Target, a bacterial ATP:cob(I)alamin adenosyltransferase: MDLLATAKALAERVEAEAARVKVPVAVSVMDVHGNLILQHRMNDAPLFALEISERKAYTSALIKVRTADLLPLVQPGQDLFPLLTLACGRFTAMGGGVPIRESGQVVAGLGVSGGATTQEDMAIVDAVVT

Starting binder, a nanobody: QVQLQESGGGLVQAGGSLRLSCAVSGSIASEYNIGWYRQAPGKQREFVASIDRDGSTKYRDSVKGRFTISRDNAKNTVYLQMNSLKPEDTAVYYCNAFNFSIGDGFYLPLYWGQGTQVTVSS

Modelled complex:
Amino acid sequence: MDLLATAKALAERVEAEAARVKVPVAVSVMDVHGNLILQHRMNDAPLFALEISERKAYTSALIKVRTADLLPLVQPGQDLFPLLTLACGRFTAMGGGVPIRESGQVVAGLGVSGGATTQEDMAIVDAVVT
Amino acid sequence: QVQLQESGGGLVQAGGSLRLSCAVSGSIASEYNIGWYRQAPGKQREFVASIDRDGSTKYRDSVKGRFTISRDNAKNTVYLQMNSLKPEDTAVYYCNAFNFSIGDGFYLPLYWGQGTQVTVSS
Repeated sequence: MDLLATAKALAERVEAEAARVKVPVAVSVMDVHGNLILQHRMNDAPLFALEISERKAYTSALIKVRTADLLPLVQPGQDLFPLLTLACGRFTAMGGGVPIRESGQVVAGLGVSGGATTQEDMAIVDAVVT
Repeated sequence: QVQLQESGGGLVQAGGSLRLSCAVSGSIASEYNIGWYRQAPGKQREFVASIDRDGSTKYRDSVKGRFTISRDNAKNTVYLQMNSLKPEDTAVYYCNAFNFSIGDGFYLPLYWGQGTQVTVSS
């Protein structure tokens, strides 16, 4: 697989959807080893969205789940609450990160951030990967 | 591929009972920490009960004494027996499975079912 070509195509689709719904975002794509492949910030996307999108991509690439799926499990008192401190604090359960699959295997993580809520970020990501 | 299928939801009057089932396919249920979570409209998904690999159970305080989680290894299924149901128990109930010791590196086997609706009328 040409992972860079895949990342470019994903970023273009994210940015098109973000433009359609008028929510400027940052998009990050990481490989399953936690290496950044591509990162874009749309004009007017908040600067902090770069870091957040990267953490969403990192989490979904390494843990291989939608970042939102972790949220109930990382609440105080839950078994995975300590997950938030692993990898020097790079994991996040904020919605907007999803694994990218090729032939049933996770090959990358995609993260999107910049909406007023994580629900806006999730909507953009879900429109692109479904 | 591991899949979780919930069943047993429905409409029941306050004080009634339901038993939810979480059927596990593609792996052995006893190799996972398996739990029930619920989500009411407009609220975050919240913990209800869990059973770990050793059979130890945990419960949310508000359901302790009313709900019982159990595992049937022969049927590869985890159950949630819900007694003395109250209107505030109304939610979509989700089954979850995860296991740290099966993961490779940061990979954490983690699965959610599609959910089953429980509605408790007053």

The site is a largely hydrophobic patch of the target, including helical Ile63, Pro72 and Leu73 and loop residues Val65, Leu80 and Phe91, with polar Asp69, Gln78 and Asp79 among them. The binder meets it with its framework and its complementarity-determining regions (CDRs), chiefly CDR3. Numbering runs sequentially along each chain, not by an antibody scheme.

All structures and effects here come from comparing computed models, and none is measured. Each candidate makes replacements in the working design, the best binder so far.

## Candidate 1

The binder's CDR3 Phe100 touches target Leu80, Tyr107 touches target Lys64, and Ser101 has no steady partner. How would p.Phe100Glu, p.Ser101Gly and p.Tyr107Pro together change engagement with the target?

Result: They weaken predicted engagement, and the starting binder remains the working design. The model cannot place this candidate reliably. Glutamate may suit a leucine neighbour poorly, and glycine and proline alter backbone flexibility, but their effects cannot be separated.

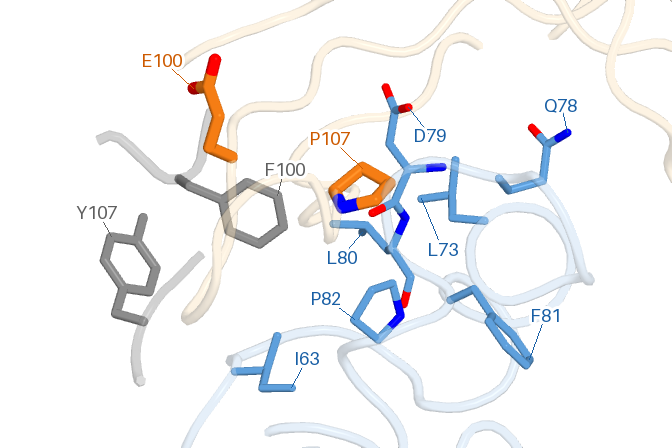
Replacements p.Phe100Glu and p.Tyr107Pro, laid onto the earlier pose near Ile63, Asp79 and Leu80, with old side chains gray, new ones orange and target residues blue. In every panel, a dashed line is a polar contact in that particular model; the text counts only contacts that most of the models share.

## Candidate 2

The binder's Leu108, also in CDR3, rests against target Leu80. Does p.Leu108Tyr impair binding?

Result: Yes, predicted binding is severely impaired, and the replacement is dropped. No dependable pose emerges. A long, rigid ring with a polar tip probably fits badly where a compact aliphatic side chain sits.

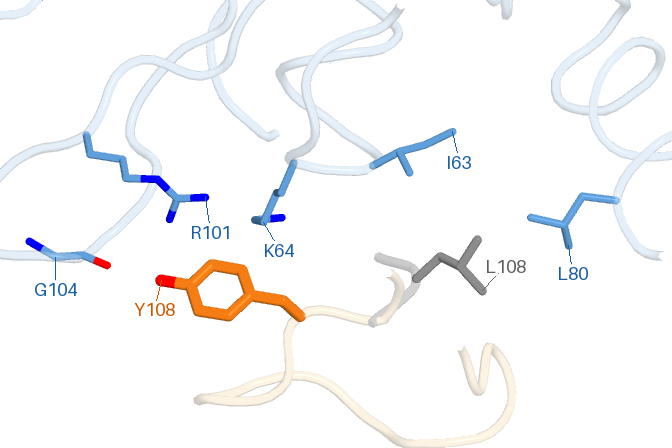
Replacement p.Leu108Tyr, laid onto the earlier pose near target Ile63, Lys64 and Leu80.

## Candidate 3

The binder's CDR3 Leu110 lies against target Val65 and Leu73. What does p.Leu110Phe mean for target engagement?

Result: Much weaker engagement is predicted, so leucine stays. The binder's placement becomes uncertain. Phenylalanine is hydrophobic too, which suggests that size or shape is the difficulty.

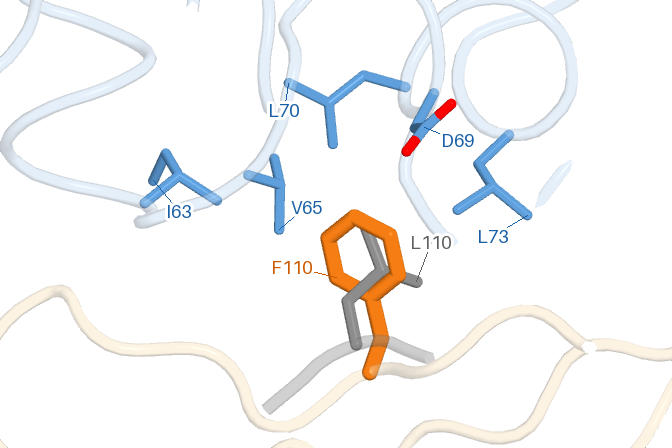
Replacement p.Leu110Phe beside target Val65, Leu70 and Leu73.

## Candidate 4

In the binder's CDR3, Phe100 meets target Leu80, while Phe106 contacts target Leu62, Ala87 and Phe91. How would p.Phe100Trp with p.Phe106Arg change engagement?

Result: The pair greatly weakens modelled engagement and is discarded. The model settles on no clear arrangement. Arginine would bring charge to a hydrophobic patch, though the bulkier tryptophan could also be responsible.

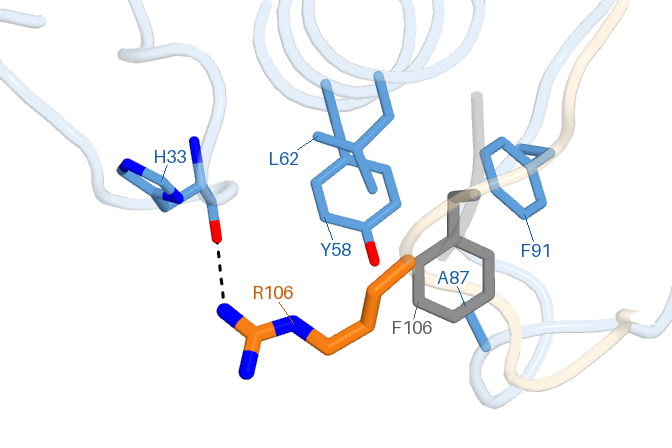
Replacement p.Phe106Arg beside target Leu62, Ala87 and Phe91.

## Candidate 5

The binder's Ile28 in CDR1 and Asp104 in CDR3 make no steady target contact, while Tyr107 touches target Lys64. Do p.Ile28Ser, p.Asp104Pro and p.Tyr107Pro impair binding?

Result: Yes, predicted binding is impaired, and none is kept. Without a trustworthy pose, contacts offer no explanation. Two new prolines may restrict CDR3 to an unsuitable shape.

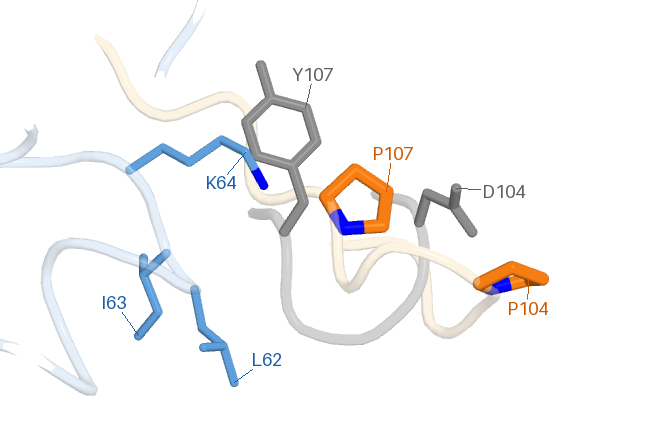
Replacements p.Tyr107Pro and p.Asp104Pro near target Leu62, Ile63 and Lys64.

## Candidate 6

The binder's CDR3 Asn96 contacts target Leu73, and Phe100 contacts target Leu80. What follows for engagement from p.Asn96Trp with p.Phe100Tyr?

Result: Engagement is expected to be far weaker, and the working design stands. The modelled complex is unreliable. Tryptophan adds much more bulk than tyrosine's single hydroxyl does, making crowding at 96 the likelier cause, though this pair alone cannot show it.

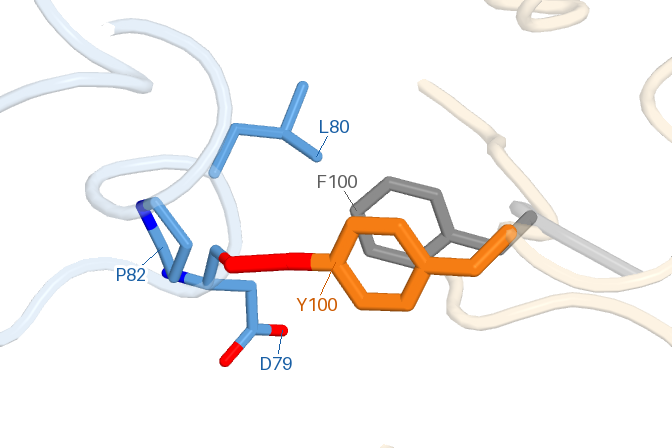
Replacement p.Phe100Tyr beside target Asp79, Leu80 and Pro82.

## Candidate 7

The binder's Asn96 sits against target Leu73, and Phe106 against target Leu62, Ala87 and Phe91. How would p.Asn96Ser with p.Phe106Tyr change engagement?

Result: They weaken predicted engagement and are set aside. Tyr106 keeps the same three partners, but Ser96 only grazes Leu73, and the binder's Leu108 loses target Leu80. Thinner packing or a hydroxyl in hydrophobic surroundings could each explain the decline.

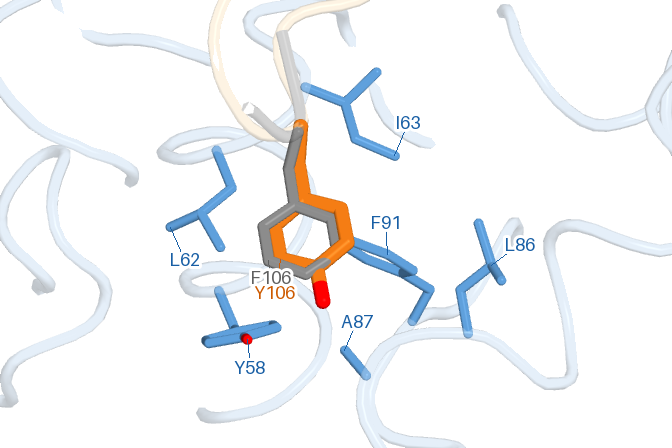
Replacement p.Phe106Tyr beside target Leu62, Ala87 and Phe91.

## Candidate 8

The binder's Phe100 leans on target Leu80. Does p.Phe100Tyr alone impair binding?

Result: No; predicted binding is left about the same, and the working design keeps phenylalanine. Tyr100 still touches Leu80, although the binder's Leu110 loses target Val65. The hydroxyl appears to be tolerated, which points to Trp96 as the main problem in candidate 6.

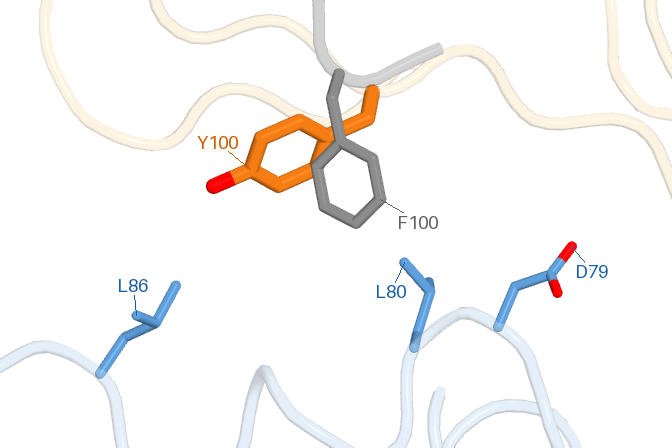
Replacement p.Phe100Tyr beside target Asp79, Leu80 and Leu86.

## Candidate 9

The binder's CDR2 Lys58 forms a salt bridge with target Asp79. In CDR3, Phe98 touches target Asp79 and Leu80, and Leu110 touches target Val65 and Leu73. What do p.Lys58Phe, p.Phe98Met and p.Leu110Val mean for engagement?

Result: Far weaker engagement is predicted, and all three are dropped. The model finds no convincing placement. Removing the only positive partner of Asp79 may matter, as may valine's shorter reach, but no replacement is isolated.

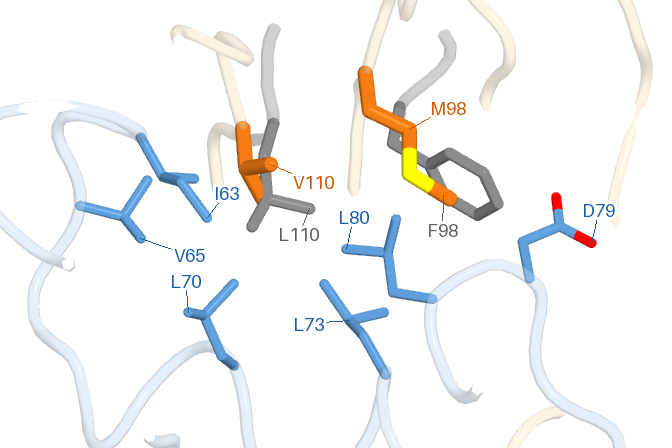
Replacements p.Leu110Val and p.Phe98Met near target Val65, Leu73, Asp79 and Leu80.

## Candidate 10

The binder's Phe100 contacts target Leu80, and Tyr107 contacts target Lys64. How would p.Phe100Glu and p.Tyr107Pro change engagement with Ser101 left in place?

Result: They weaken computed engagement and are not kept. The pose is again uncertain, so the decline in candidate 1 does not require Gly101. Proline at 107 appears in three weaker candidates, but never alone, so it remains only a suspect.

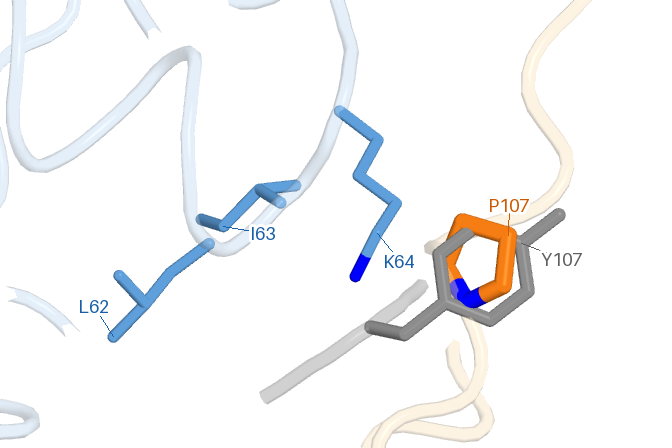
Replacement p.Tyr107Pro near target Leu62, Ile63 and Lys64.

## Candidate 11

The binder's Phe98 lies against target Asp79 and Leu80. Does p.Phe98Trp impair binding?

Result: No; modelled binding is essentially intact, but without a gain the replacement is not adopted. Trp98 keeps both partners and reaches target Leu73, while the binder's Tyr37 and Asn96 lose that residue. The larger ring seems merely to take over its neighbours' contact.

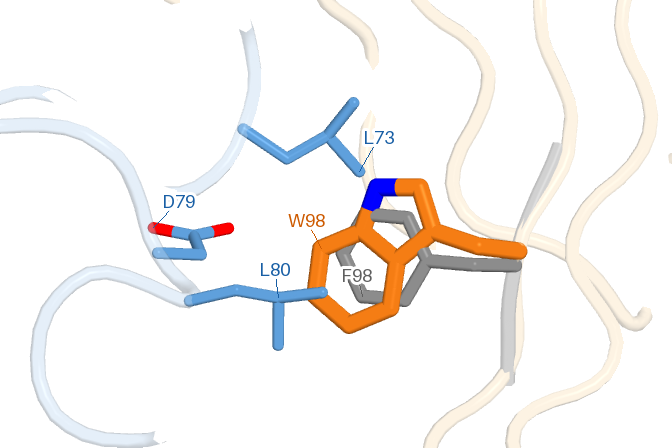
Replacement p.Phe98Trp beside target Leu73, Asp79 and Leu80.

## Candidate 12

The binder's Lys58 pairs with target Asp79, Phe106 touches target Leu62, Ala87 and Phe91, and Leu108 touches target Leu80. What follows from p.Lys58Val, p.Phe106Ile and p.Leu108Arg?

Result: Engagement is expected to fall sharply, and the starting binder is still the working design. No reliable complex is obtained. The candidate removes a salt bridge, shrinks a hydrophobic side chain and puts charge by Leu80, any of which could contribute.

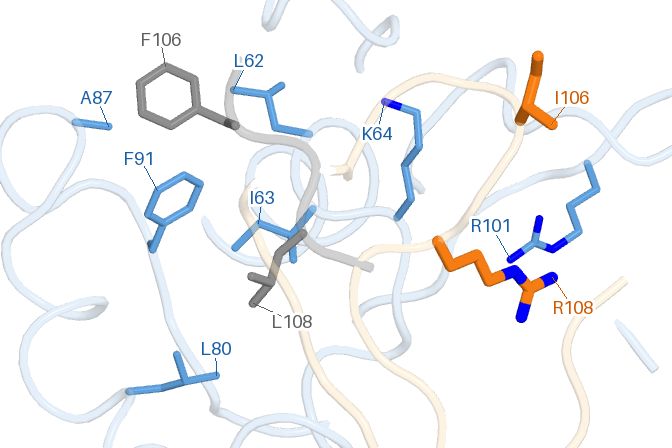
Replacements p.Phe106Ile and p.Leu108Arg, laid onto the earlier pose near target Leu62, Ile63, Leu80 and Phe91.

## Candidate 13

The binder's CDR1 Asn33 only brushes target Asp79, and Phe100 contacts target Leu80. How would p.Asn33Arg with p.Phe100Tyr change engagement?

Result: They strengthen predicted engagement, and both enter the working design. Arg33 forms a salt bridge with Asp79, and Tyr100 keeps Leu80. The binder's Leu108 loses Leu80 but gains a backbone-to-backbone hydrogen bond with target Ile63. Since Tyr100 alone changes little, the gain probably comes from arginine, whose long, positive side chain can reach the aspartate.

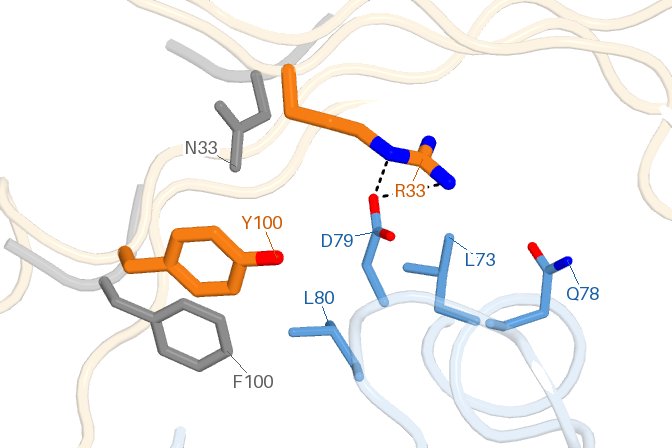
Replacements p.Phe100Tyr and p.Asn33Arg near target Gln78, Asp79 and Leu80.

## Candidate 14

The binder's CDR3 Pro109 has no steady contact with the target. Does p.Pro109Asn impair binding?

Result: No, it improves predicted binding and joins the working design. Asn109 has no steady partner either, but its neighbours shift. The binder's Phe106 trades target Leu62 and Phe91 for Leu83, Leu108 regains target Leu80, and Tyr107 leaves target Lys64. Removing proline's backbone constraint may let the loop settle better, although the contacts alone do not explain the gain.

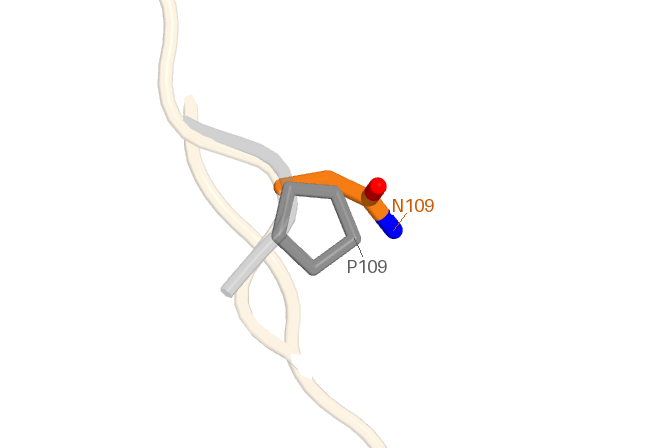
Replacement p.Pro109Asn, with no target residue close enough to be drawn.

## Candidate 15

In the working design, CDR1 Ile34 has no steady target contact, Phe98 touches target Leu73, Asp79 and Leu80, and Leu108 touches target Ile63 and Leu80. What do p.Ile34Val, p.Phe98Leu and p.Leu108Ile mean for engagement?

Result: Stronger engagement is predicted, and all three are carried forward. Val34 still has no steady partner, Leu98 gives up only Leu73, and Ile108 adds target Leu83 to its contacts. The binder's Arg33 now hydrogen-bonds to target Gln78 and lies against Asp79.

There are apparent costs: the binder's Lys58 loses its salt bridge, Tyr37 loses target Leu73, Leu110 loses target Val65, and CDR2 Asp52 comes near the like-charged Asp79. Compact aliphatic side chains may allow a closer fit around Leu80, but no single replacement can take the credit.

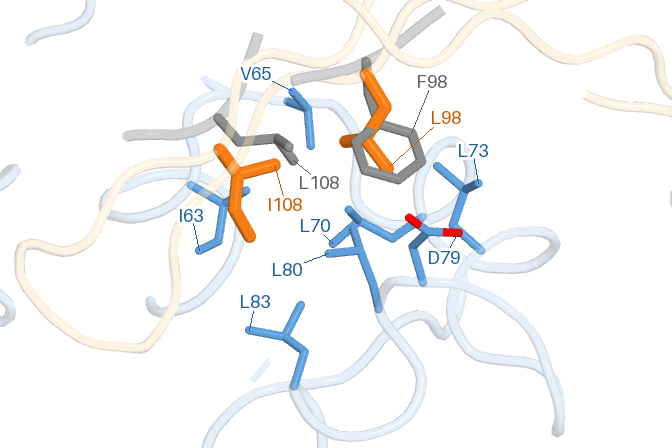
Replacements p.Leu108Ile and p.Phe98Leu near target Ile63, Asp79, Leu80 and Leu83.

## Candidate 16

The binder's CDR3 Gly103 makes no steady target contact. How would p.Gly103Ser change engagement?

Result: It leaves predicted engagement about the same, and glycine stays. Ser103 finds no steady partner. The binder's Asp52 is no longer close to target Asp79, but that brings no clear benefit.

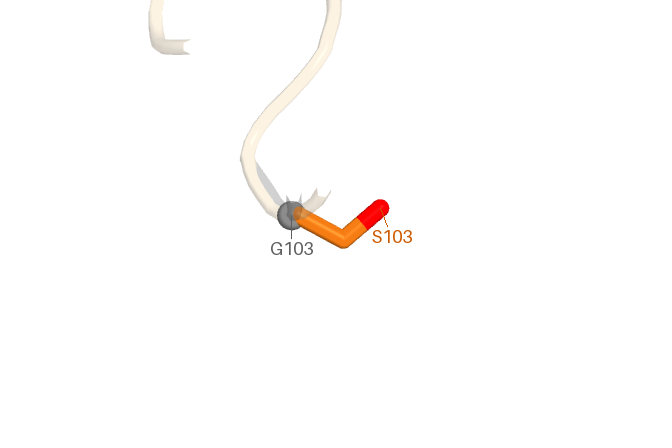
Replacement p.Gly103Ser, with no target residue close enough to be drawn.

## The resulting design

The best design overall is candidate 15: QVQLQESGGGLVQAGGSLRLSCAVSGSIASEYRVGWYRQAPGKQREFVASIDRDGSTKYRDSVKGRFTISRDNAKNTVYLQMNSLKPEDTAVYYCNALNYSIGDGFYINLYWGQGTQVTVSS

It carries p.Asn33Arg, p.Ile34Val, p.Phe98Leu, p.Phe100Tyr, p.Leu108Ile and p.Pro109Asn. It is predicted to engage the target far better than the starting binder, and its interface is modelled with confidence.

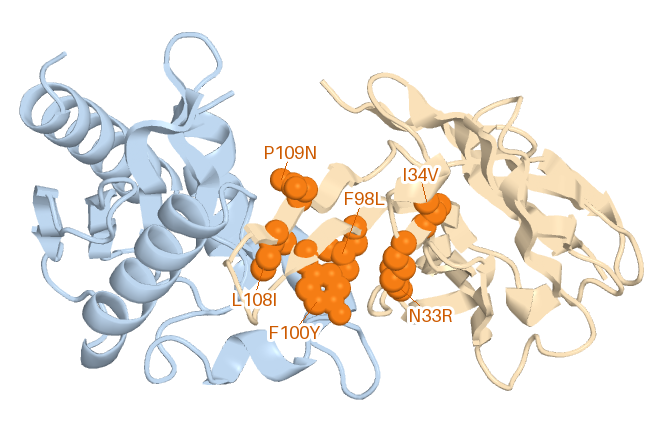
The whole final complex, with the target pale blue, the binder pale orange and side chains that differ from the start as orange spheres.

## What does this target want from a binder?

The predictions favor hydrophobic CDR3 side chains that match the target's aliphatic surface. The binder's Leu98 and Tyr100 cover target Leu80, and Ile102 meets target Pro82 and Leu86. Phe106 and Ile108 share target Ile63 and Leu83, with Ile108 also reaching Leu80, while Leu110 lies against target Asp69, Leu70 and Leu73. Asparagine is preferred to proline at 109, probably for its effect on the loop.

They also favor a positive partner for target Asp79. The binder's Arg33 supplies the salt bridge, and Tyr100 adds a hydrogen bond. Lys58 ends up hydrogen-bonding to the backbone of target Gly77.

The binder's framework completes the modelled interface, though no candidate varies these residues. Tyr37, Arg45 and Trp112 surround target Pro72, and Phe47 touches target Gln78. Tyr37 also hydrogen-bonds to Gln78, and Trp112 to the backbone of target Asp69.

The clearest things to avoid in the binder are tyrosine at 108 and phenylalanine at 110, followed by tryptophan at 96. Charge at 100, 106 or 108, proline at 104 or 107, and hydrophobic replacements for Lys58 also accompany weaker predicted binding, but only in combinations, so those warnings are less certain.